User: The target is aminoglycoside N(3)-acetyltransferase from Pseudoalteromonas.

Target sequence: MLARLKSSSIYAHLRQIKYRRQRQALNAQPKTTLAQIRAVLLDDLQIAQGDALLVHCGFGFLHADFTPQQLLELLKQIVGPTGTLAMPFYPPGLSQDWLKAGRIFDSAHVRCGTGVLAQTLADDEHSHISIHPIKAVAAWGQHSRLITAHHQRSQTPYDAHSPYYLLAQLEHSKSIGLGVRNCSMVHCAEDLYEQDLGYLYGDKSFAATVIHEGKQHRVTTFVHDIREPLMESSTFFDLHCPQLVTLSQRLVSPCYAIDNSKLLPQCQQLFAQNISRKKS

Starting binder: EDLDPDFYHSPEEDFGDDSFDFNSYLDGPSGDAKKILKQLKSDIRDAIVKYKKENNLNKSQTKDVIELAKRIFPSKKVKKFLSDLEKELTS

In silico complex, binder last:
């Protein structure tokens, strides 16, 4: 069936074709300037000093005339010395495949699948990376140590020990997307508030090795095992709580912000009504 | 899987579907879009034909691959092409 085909070489090949032709099409568009992305962040998304941000960035979709390092420095300047930045820092591919292959997550050497901006943050000398084999977070700023300190204790990757939950407890906490509408915070709402996680997770946990700052850690985690199609995060929000999302369409690709203090309770309310990312 | 480090890749999150609106671009009128659409159709055909041969797909399995491709490329023009290709490969 179609779900089995997601592990096939034809799925991987068709996705590669899609990305190549998307890049070709995007390269015909005007480049995004640093001034434009600044206007998105400040004017459209109203990011401010002291904000705590979970950042999802598809840097290639920005079609930028600036570098990932310049974008990272801009984010640091906007949130300031009391702000916090966090970015998903996952290994490439399906998490289940990574764990079944017995791969070691070495935070100093892994090339993440969550975008070059997350890699740039992880390489920053003042960043902290949480200890998790498949759903780690790279963080910078005032609360970066606090939010990354307990991820190895998580049962599911986005539970109450996770950097996702701890970030959401900070003042002025927002999820943002730059060039993408992906939102890992929805998974935190699911791990915390879904009563039946069976459509998201398998019934077995995995033990995996993480190398963090030269030391080995043995971490046990459940892993996503998605067997039926789900709505994308953006579709779920647009359908059920569109007022939650601030969209900017100033650029060739979308940017968004969501207040995490509203996101988590709103999802909890929807899950209590049996409204989820399952497709009917 | 070959990852492009410039793009966000998370297969569990249906990675890349909510970015640049490629499908509206392909369905649009620009000359560049028409050129890219032609190249895309060729790439898709070659990939599916090769996979069908290498795995000896029967008619039902071929239809499943076509349906997968329609989900990856929901453009109206690409879906029309895929329907025609399905008829060609299962006739």
């Amino acid at each position: 069936m179609l779900a089995r085909l997601k592990s096939s070489s034809i799925y991987a090949h068709l996705r590669q074709i899609k990305y190549r032709r998307q890049r070709q099409a995007l390269n015909a568009q005007p480049k995004t300037t640093l001034a434009q992305i600044r206007a998105v962040l400040l004017d459209d998304l109203q990011i401010a000093q002291g904000d705590a941000l979970l950042v999802h960035c598809g840097f290639g979709f920005l079609h930028a005339d600036f570098t990932p390092q310049q974008l990272l420095e801009l984010l640091k300047q906007i949130v300031g010395p009391t702000g916090t930045l966090a970015m998903p820092f996952y290994p490439p591919g399906l998490s289940q495949d990574w764990l079944k292959a017995g791969r070691i997550f070495d935070s100093a050497h892994v090339r993440c699948g969550t975008g070059v901006l997350a890699q740039t943050l992880a390489d920053d000398e003042h960043s902290h990376i949480s200890i998790h084999p498949i759903k780690a977070v790279a963080a910078w700023g005032q609360h970066s140590r606090l939010i990354t300190a307990h991820h190895q204790r998580s049962q599911t990757p986005y539970d109450a020990h996770s950097p996702y939950y701890l970030l959401a407890q900070l003042e002025h906490s927002k999820s943002i997307g730059l060039g993408v509408r992906n939102c890992s915070m929805v998974h935190c709402a699911e791990d915390l508030y879904e009563q039946d996680l069976g459509y998201l997770y398998g019934d077995k946990s995995f033990a995996a090795t993480v190398i963090h700052e030269g030391k080995q850690h043995r971490v046990t985690t459940f892993v996503h095992d998605i067997r039926e199609p789900l709505m994308e995060s953006s579709t779920f929000f647009d359908l059920h709580c569109p007022q939650l999302v601030t969209l900017s369409q100033r650029l060739v690709s979308p940017c968004y912000a969501i207040d995490n203090s509203k996101l988590l309770p709103q999802c909890q309310q929807l899950f209590a009504q049996n409204i989820s990312r399952k497709k009917s | 899987e070959d990852l492009d480090p410039d793009f966000y890749h998370s297969p569990e999150e249906d990675f890349g579907d909510d970015s640049f609106d490629f499908n509206s671009y392909l369905d649009g009128p620009s000359g560049d879009a028409k050129k890219i659409l032609k190249q895309l159709k060729s790439d898709i055909r070659d990939a599916i034909v090769k996979y069908k041969k290498e795995n000896n797909l029967n008619k039902s399995q071929t239809k499943d691959v076509i349906e997968l491709a329609k989900r990856i490329f929901p453009s109206k023009k690409v879906k029309k092409f895929l329907s025609d290709l399905e008829k060609e490969l299962t006739s």

Reply: All structures and outcomes here are computed predictions, not experimental measurements.

User: What does H9W do in the first trial?

Reply: The binder's loop residue His9 hydrogen-bonds to target Tyr19 and the Gly113 backbone. Tryptophan leaves predicted binding about the same, so it is not kept. It only grazes target Gly113 and Thr114, suggesting those bonds are dispensable here.

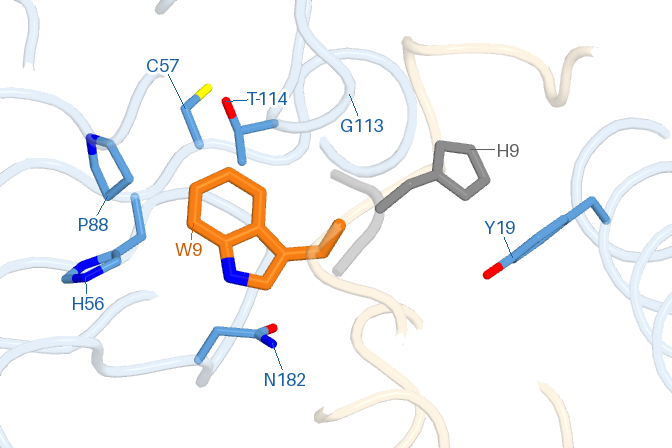
H9W, old side chain gray and new orange, with target residues including Tyr19, Gly113 and Thr114 in blue. Dashes in these pictures mark polar contacts in a single prediction; the discussion ignores those that don't recur across predictions.

User: And A47F, in the binder's second helix?

Reply: Ala47 rests against target His13. The variant is predicted to bind similarly, and alanine stays. Phenylalanine also reaches target Ile10 and Leu14, but binder Ile44 loses Leu14, perhaps an even trade.

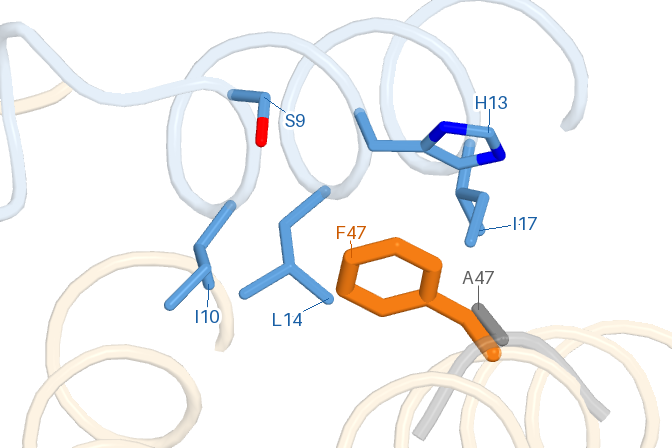
A47F beside target Ile10, His13 and Leu14.

User: What about E1D/F7D/Y8T in the loop?

Reply: Glu1 pairs with target Arg15, Phe7 contacts Arg23, Gly60 and Phe61, and Tyr8 contacts His56, Cys57, Thr114 and Asn182. Predicted binding hardly changes, so the parent sequence stands. The binder shifts, with Asp1 still holding target Arg15 and Asp7 engaging Lys135 and His224, which may offset the lost aromatic packing.

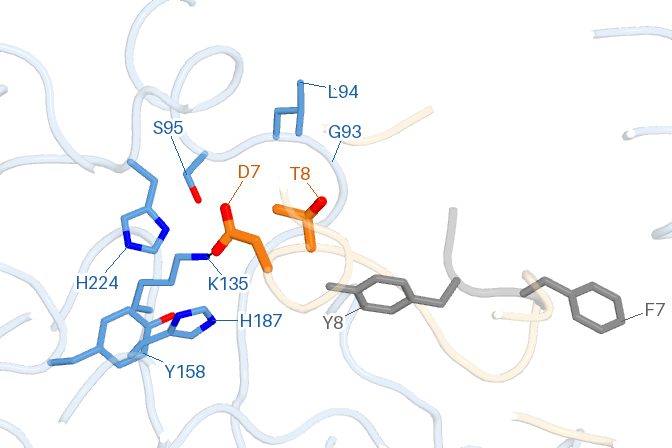
F7D/Y8T, old binder overlaid on the new pose, with target Lys135 and His224.

User: How does F7V/I36Q/D43W fare?

Reply: Besides Phe7, this changes second-helix Ile36, which touches target Arg21, Gln24 and Ala25, and Asp43, which salt-bridges Arg20 and Arg21. It is predicted to bind worse and is dropped. Val7 contacts only target Tyr19, Gln36 hydrogen-bonds to Arg21, and Trp43 lies against the arginines without pairing their charge. Lost packing or salt bridges could be responsible.

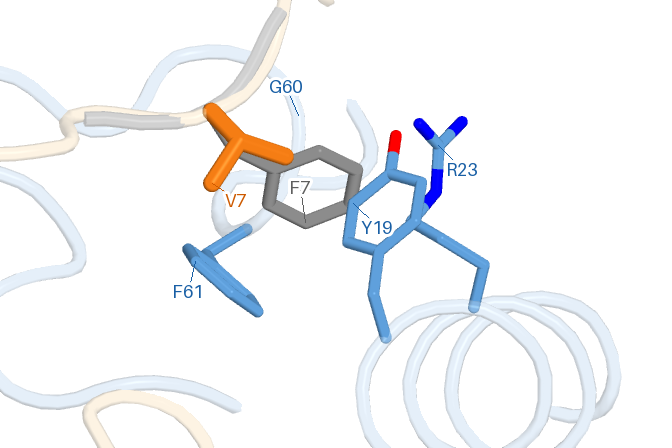
F7V with target Tyr19, Arg23, Gly60 and Phe61.

User: And L3E/D4R/V65Y?

Reply: In the loop, Leu3 touches target Pro92 and Asp4 pairs with Arg23, while third-helix Val65 skims Leu5 and Ile10. Binding is predicted to hold steady, and nothing carries forward. Glu3 takes over the bridge to target Arg23, plausibly covering for Asp4, and Tyr65 meets Leu5, Ser8 and Ile10.

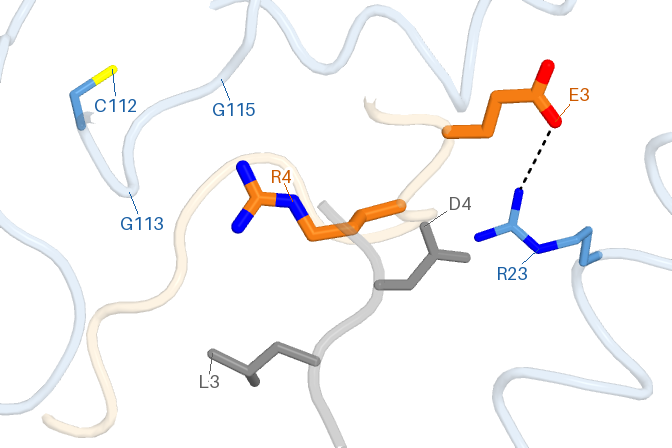
L3E/D4R, old binder overlaid on the new pose, near target Arg23.

User: What happens with D18N/Q39K/D43E?

Reply: Loop Asp18 hydrogen-bonds to target Ser234 near like-charged Glu232. On the second helix, Gln39 bonds to target Arg21 and Gln24, and Asp43 to Arg20 and Arg21. The prediction is essentially unchanged, so the parent sequence remains. Asn18 removes a repulsion, but Lys39 adds one at target Arg21 and Glu43 loses Arg20, so the effects may cancel.

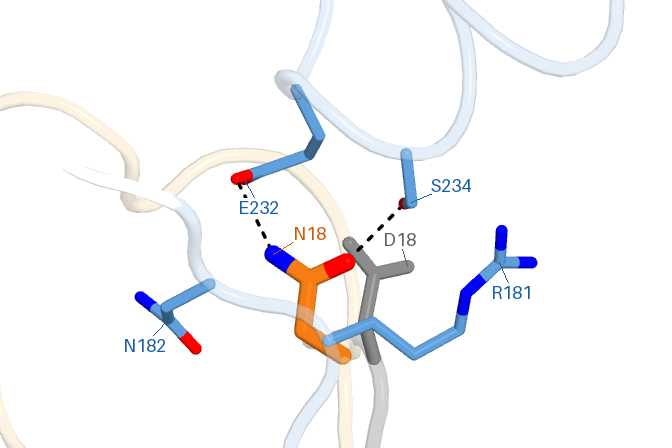
D18N with target Arg181, Asn182, Glu232 and Ser234.

User: And S19G?

Reply: Loop Ser19 sits against target Phe61. Glycine is predicted to boost binding and enters the parent sequence. Its backbone hydrogen-bonds to target Gly179, binder Asp17 settles against Arg181 and Asn182, and binder Asp18 escapes the charge of Glu232. Glycine's flexibility probably permits this rearrangement.

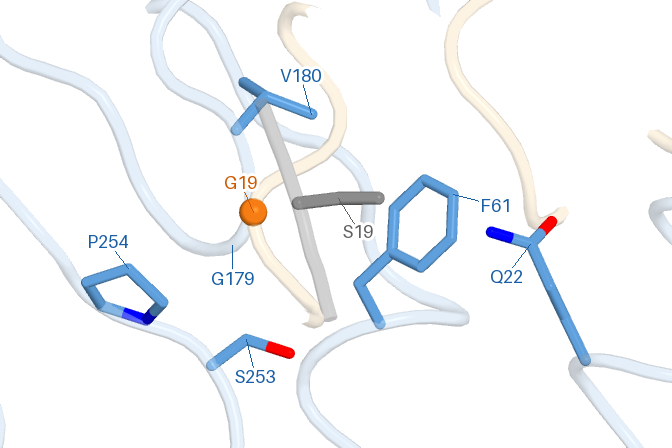
S19G near target Phe61 and Gly179.

User: What does Y8L/H9D/V65K do?

Reply: Tyr8 contacts target His56, Thr114 and Asn182, His9 bonds to Tyr19 and Gly113, and Val65 makes little contact. The substitutions are predicted to diminish binding and are discarded. Lys65 reaches target Ile10, but Leu8 and Asp9 scarcely engage. The pose shifts, and binder Pro5 and Asp6 lose backbone bonds to target Val116 and Phe59, which may explain the decline.

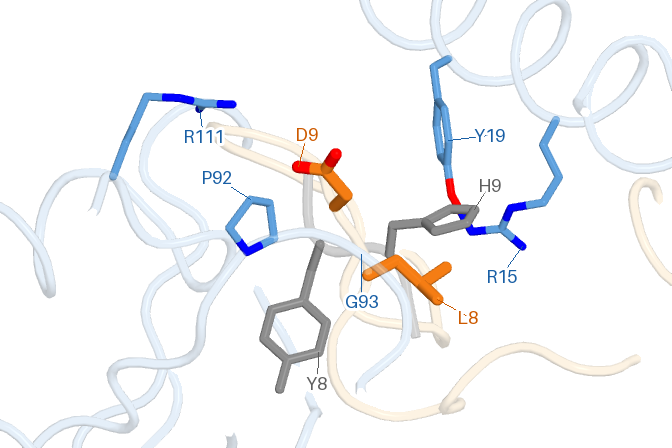
Y8L/H9D, old binder overlaid on the new pose, with target Arg15, Tyr19 and Gly93.

User: How about I36E/L68Y/R71G?

Reply: Ile36 lies on target Arg21, Gln24 and Ala25. On the third helix, Leu68 touches target Leu5 and Tyr11, and Arg71 touches Pro229. This variant is predicted to bind far worse and is set aside. Tyr68 adds target Leu2 and Lys6, but Glu36 and Gly71 largely disengage, and binder Pro11 and Phe15 lose Lys6. Tyrosine may displace the loop, or glycine may weaken the helix.

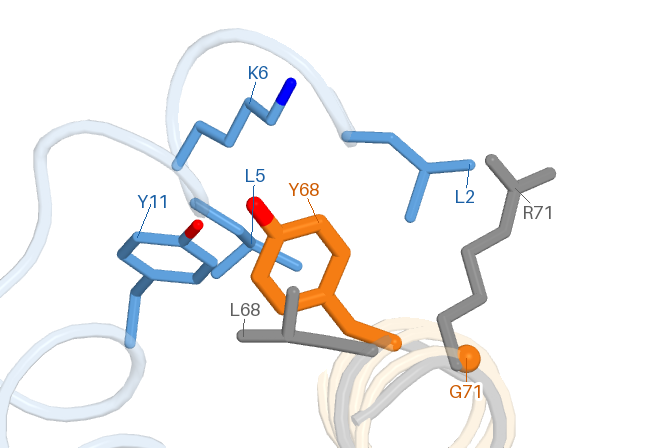
L68Y/R71G, old binder overlaid on the new pose, with target Leu2, Leu5, Lys6 and Tyr11.

User: And D17L?

Reply: Loop Asp17 hydrogen-bonds to target Arg181, Ser233 and Ser234. Leucine is predicted to diminish binding, so aspartate stays. Leu17 keeps only packing against target Asn182 and Glu232, suggesting this polar patch needs a hydrogen-bonding partner.

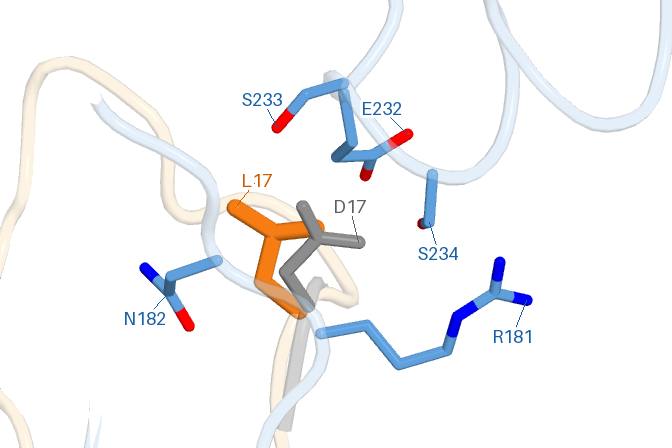
D17L with target Arg181, Asn182, Glu232, Ser233 and Ser234.

User: What about L3F/E12D/F15D, all in the loop?

Reply: Leu3 touches target Pro92, Glu12 bonds to Ser95 and Lys135, and Phe15 rests on Lys6 and Tyr11. The combination is predicted to bind better and becomes the parent sequence. Phe3 adds target Cys112 and Gly113, Asp12 retains Ser95 and Lys135, and Asp15 merely brushes Arg15. Broader packing or the shorter acid could help, but the trial cannot separate them.

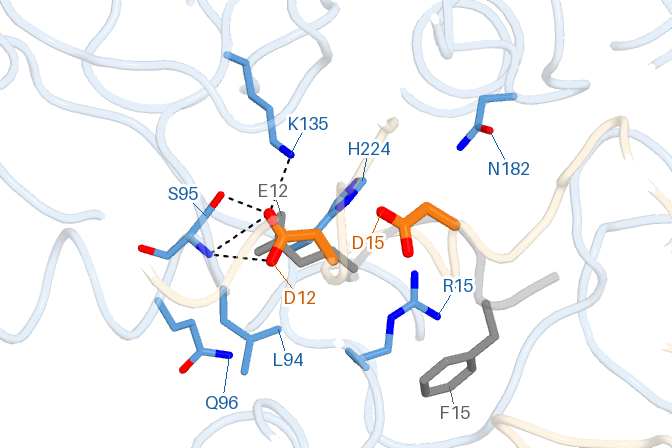
E12D/F15D with target Arg15, Ser95 and Lys135.

User: How does D12H/F20W/F22W compare?

Reply: Asp12 holds target Ser95 and Lys135. Loop Phe20 contacts target Ala25, Leu26, Phe61, Val252 and Ser253, and first-helix Phe22 contacts Lys18, Arg21, Gln22 and Ala25. The variant is predicted to bind worse and is not kept. His12 loses the salt bridge and hydrogen bonds, Trp20 trades target Phe61 and Ser253 for Gln29, and Trp22 loses Ala25. Any of these could contribute.

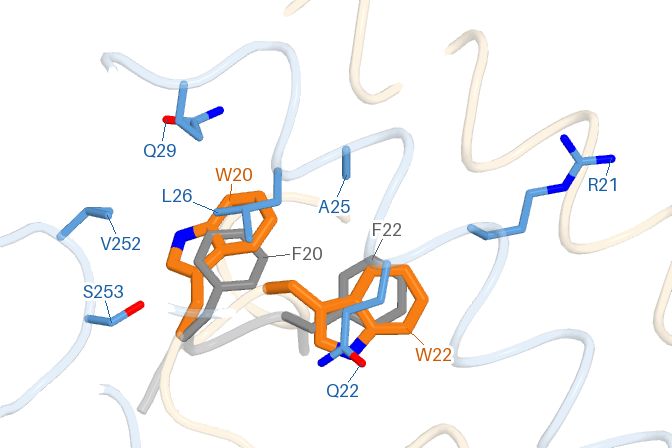
F20W/F22W with target Arg21, Ala25, Leu26, Gln29 and Val252.

User: And H9R?

Reply: His9 now makes a backbone bond to target Gly113. Arginine is predicted to diminish binding sharply, so histidine stays. Arg9 hydrogen-bonds to target Tyr19 but lies near Arg15. Since tryptophan loses the Gly113 bond without a predicted penalty, charge repulsion is the likelier cause.

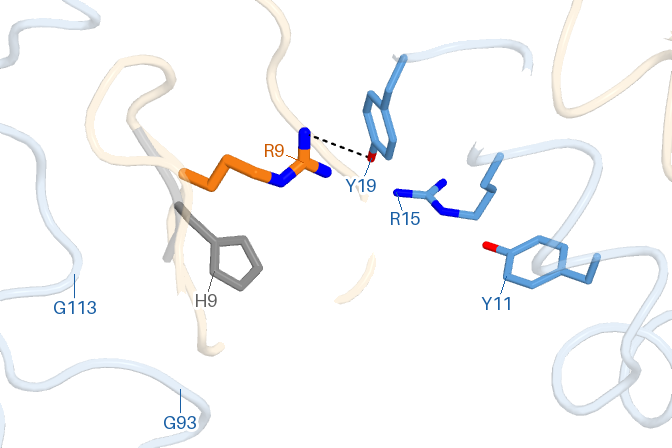
H9R with target Arg15, Tyr19 and Gly113.

User: What does F3L/S10D/D15F do?

Reply: Phe3 contacts target Pro92, Cys112 and Gly113, while loop Ser10 only skims Tyr90 and Lys135, and Asp15 skims Arg15. Together the substitutions are predicted to boost binding, and all carry forward. Leu3 makes little contact, Asp10 meets target Tyr90 and salt-bridges Lys135, and Phe15 regains Lys6 and Tyr11. The new charge pair and restored ring plausibly outweigh the loss.

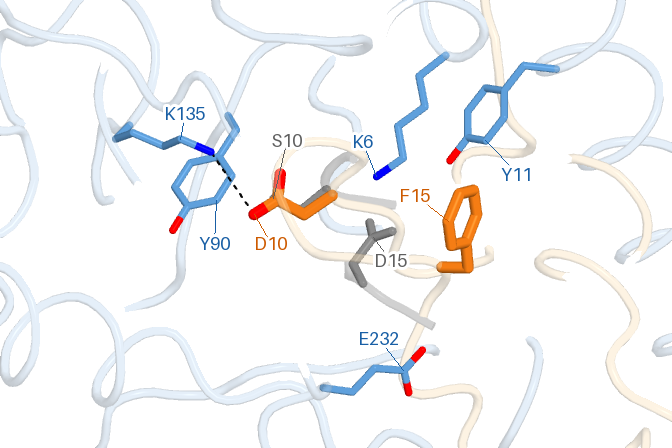
S10D/D15F, old binder overlaid on the new pose, with target Lys6, Tyr11, Tyr90 and Lys135.

User: And F7Y/I48W/R71V?

Reply: Phe7 contacts target Tyr19, Arg23, Gly60 and Phe61, second-helix Ile48 grazes Ile10, and Arg71 touches Leu2 and Pro229. This set is predicted to bind much worse and is dropped. Tyr7 loses target Arg23, Trp48 and Val71 hardly engage, and binder Glu13 loses hydrogen bonds to Lys6 and His187. The contacts do not show which substitution matters most.

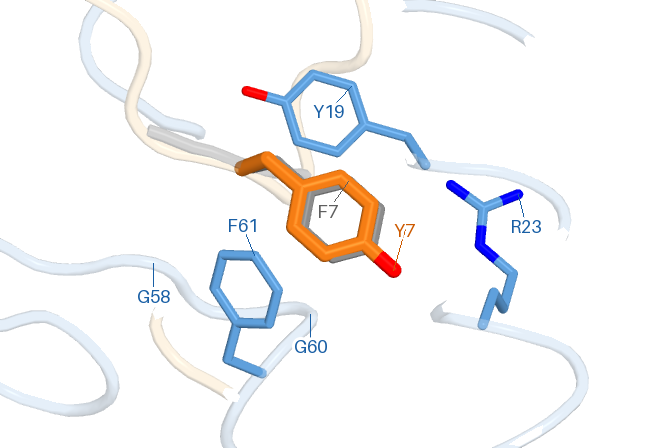
F7Y with target Tyr19, Arg23, Gly60 and Phe61.

User: Which design is best overall, and what does this target want?

Reply: The design carrying S10D/E12D/S19G is predicted to bind far better than the start: EDLDPDFYHDPDEDFGDDGFDFNSYLDGPSGDAKKILKQLKSDIRDAIVKYKKENNLNKSQTKDVIELAKRIFPSKKVKKFLSDLEKELTS

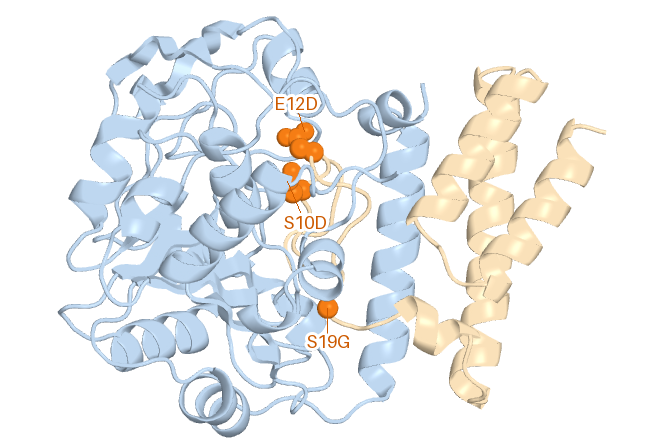
The final complex, target pale blue and binder pale orange, with side chains that differ from the start as orange spheres.

The predictions favor an acidic binder loop, with Asp4 and Asp6 facing target Arg23, and Asp10 and Asp12 facing Lys135. They also favor glycine at binder position 19 and aspartate over leucine at 17.

The binder's aromatic Phe7, Tyr8, Phe15, Phe20 and Phe22 supply packing, although a shifted pose tolerates losing the rings at 7 and 8. Its helices present hydrophobic Ile36, Leu68 and Ile72 to the target's N-terminal helices, with Asp43 pairing with target Arg20 and Arg21.

The clearest thing to avoid is arginine at binder position 9, beside target Arg15. Replacing binder Ile36 or Arg71, or removing the acid at 12 or 43, also accompanies worse predicted binding, though each appears only in combination with other substitutions.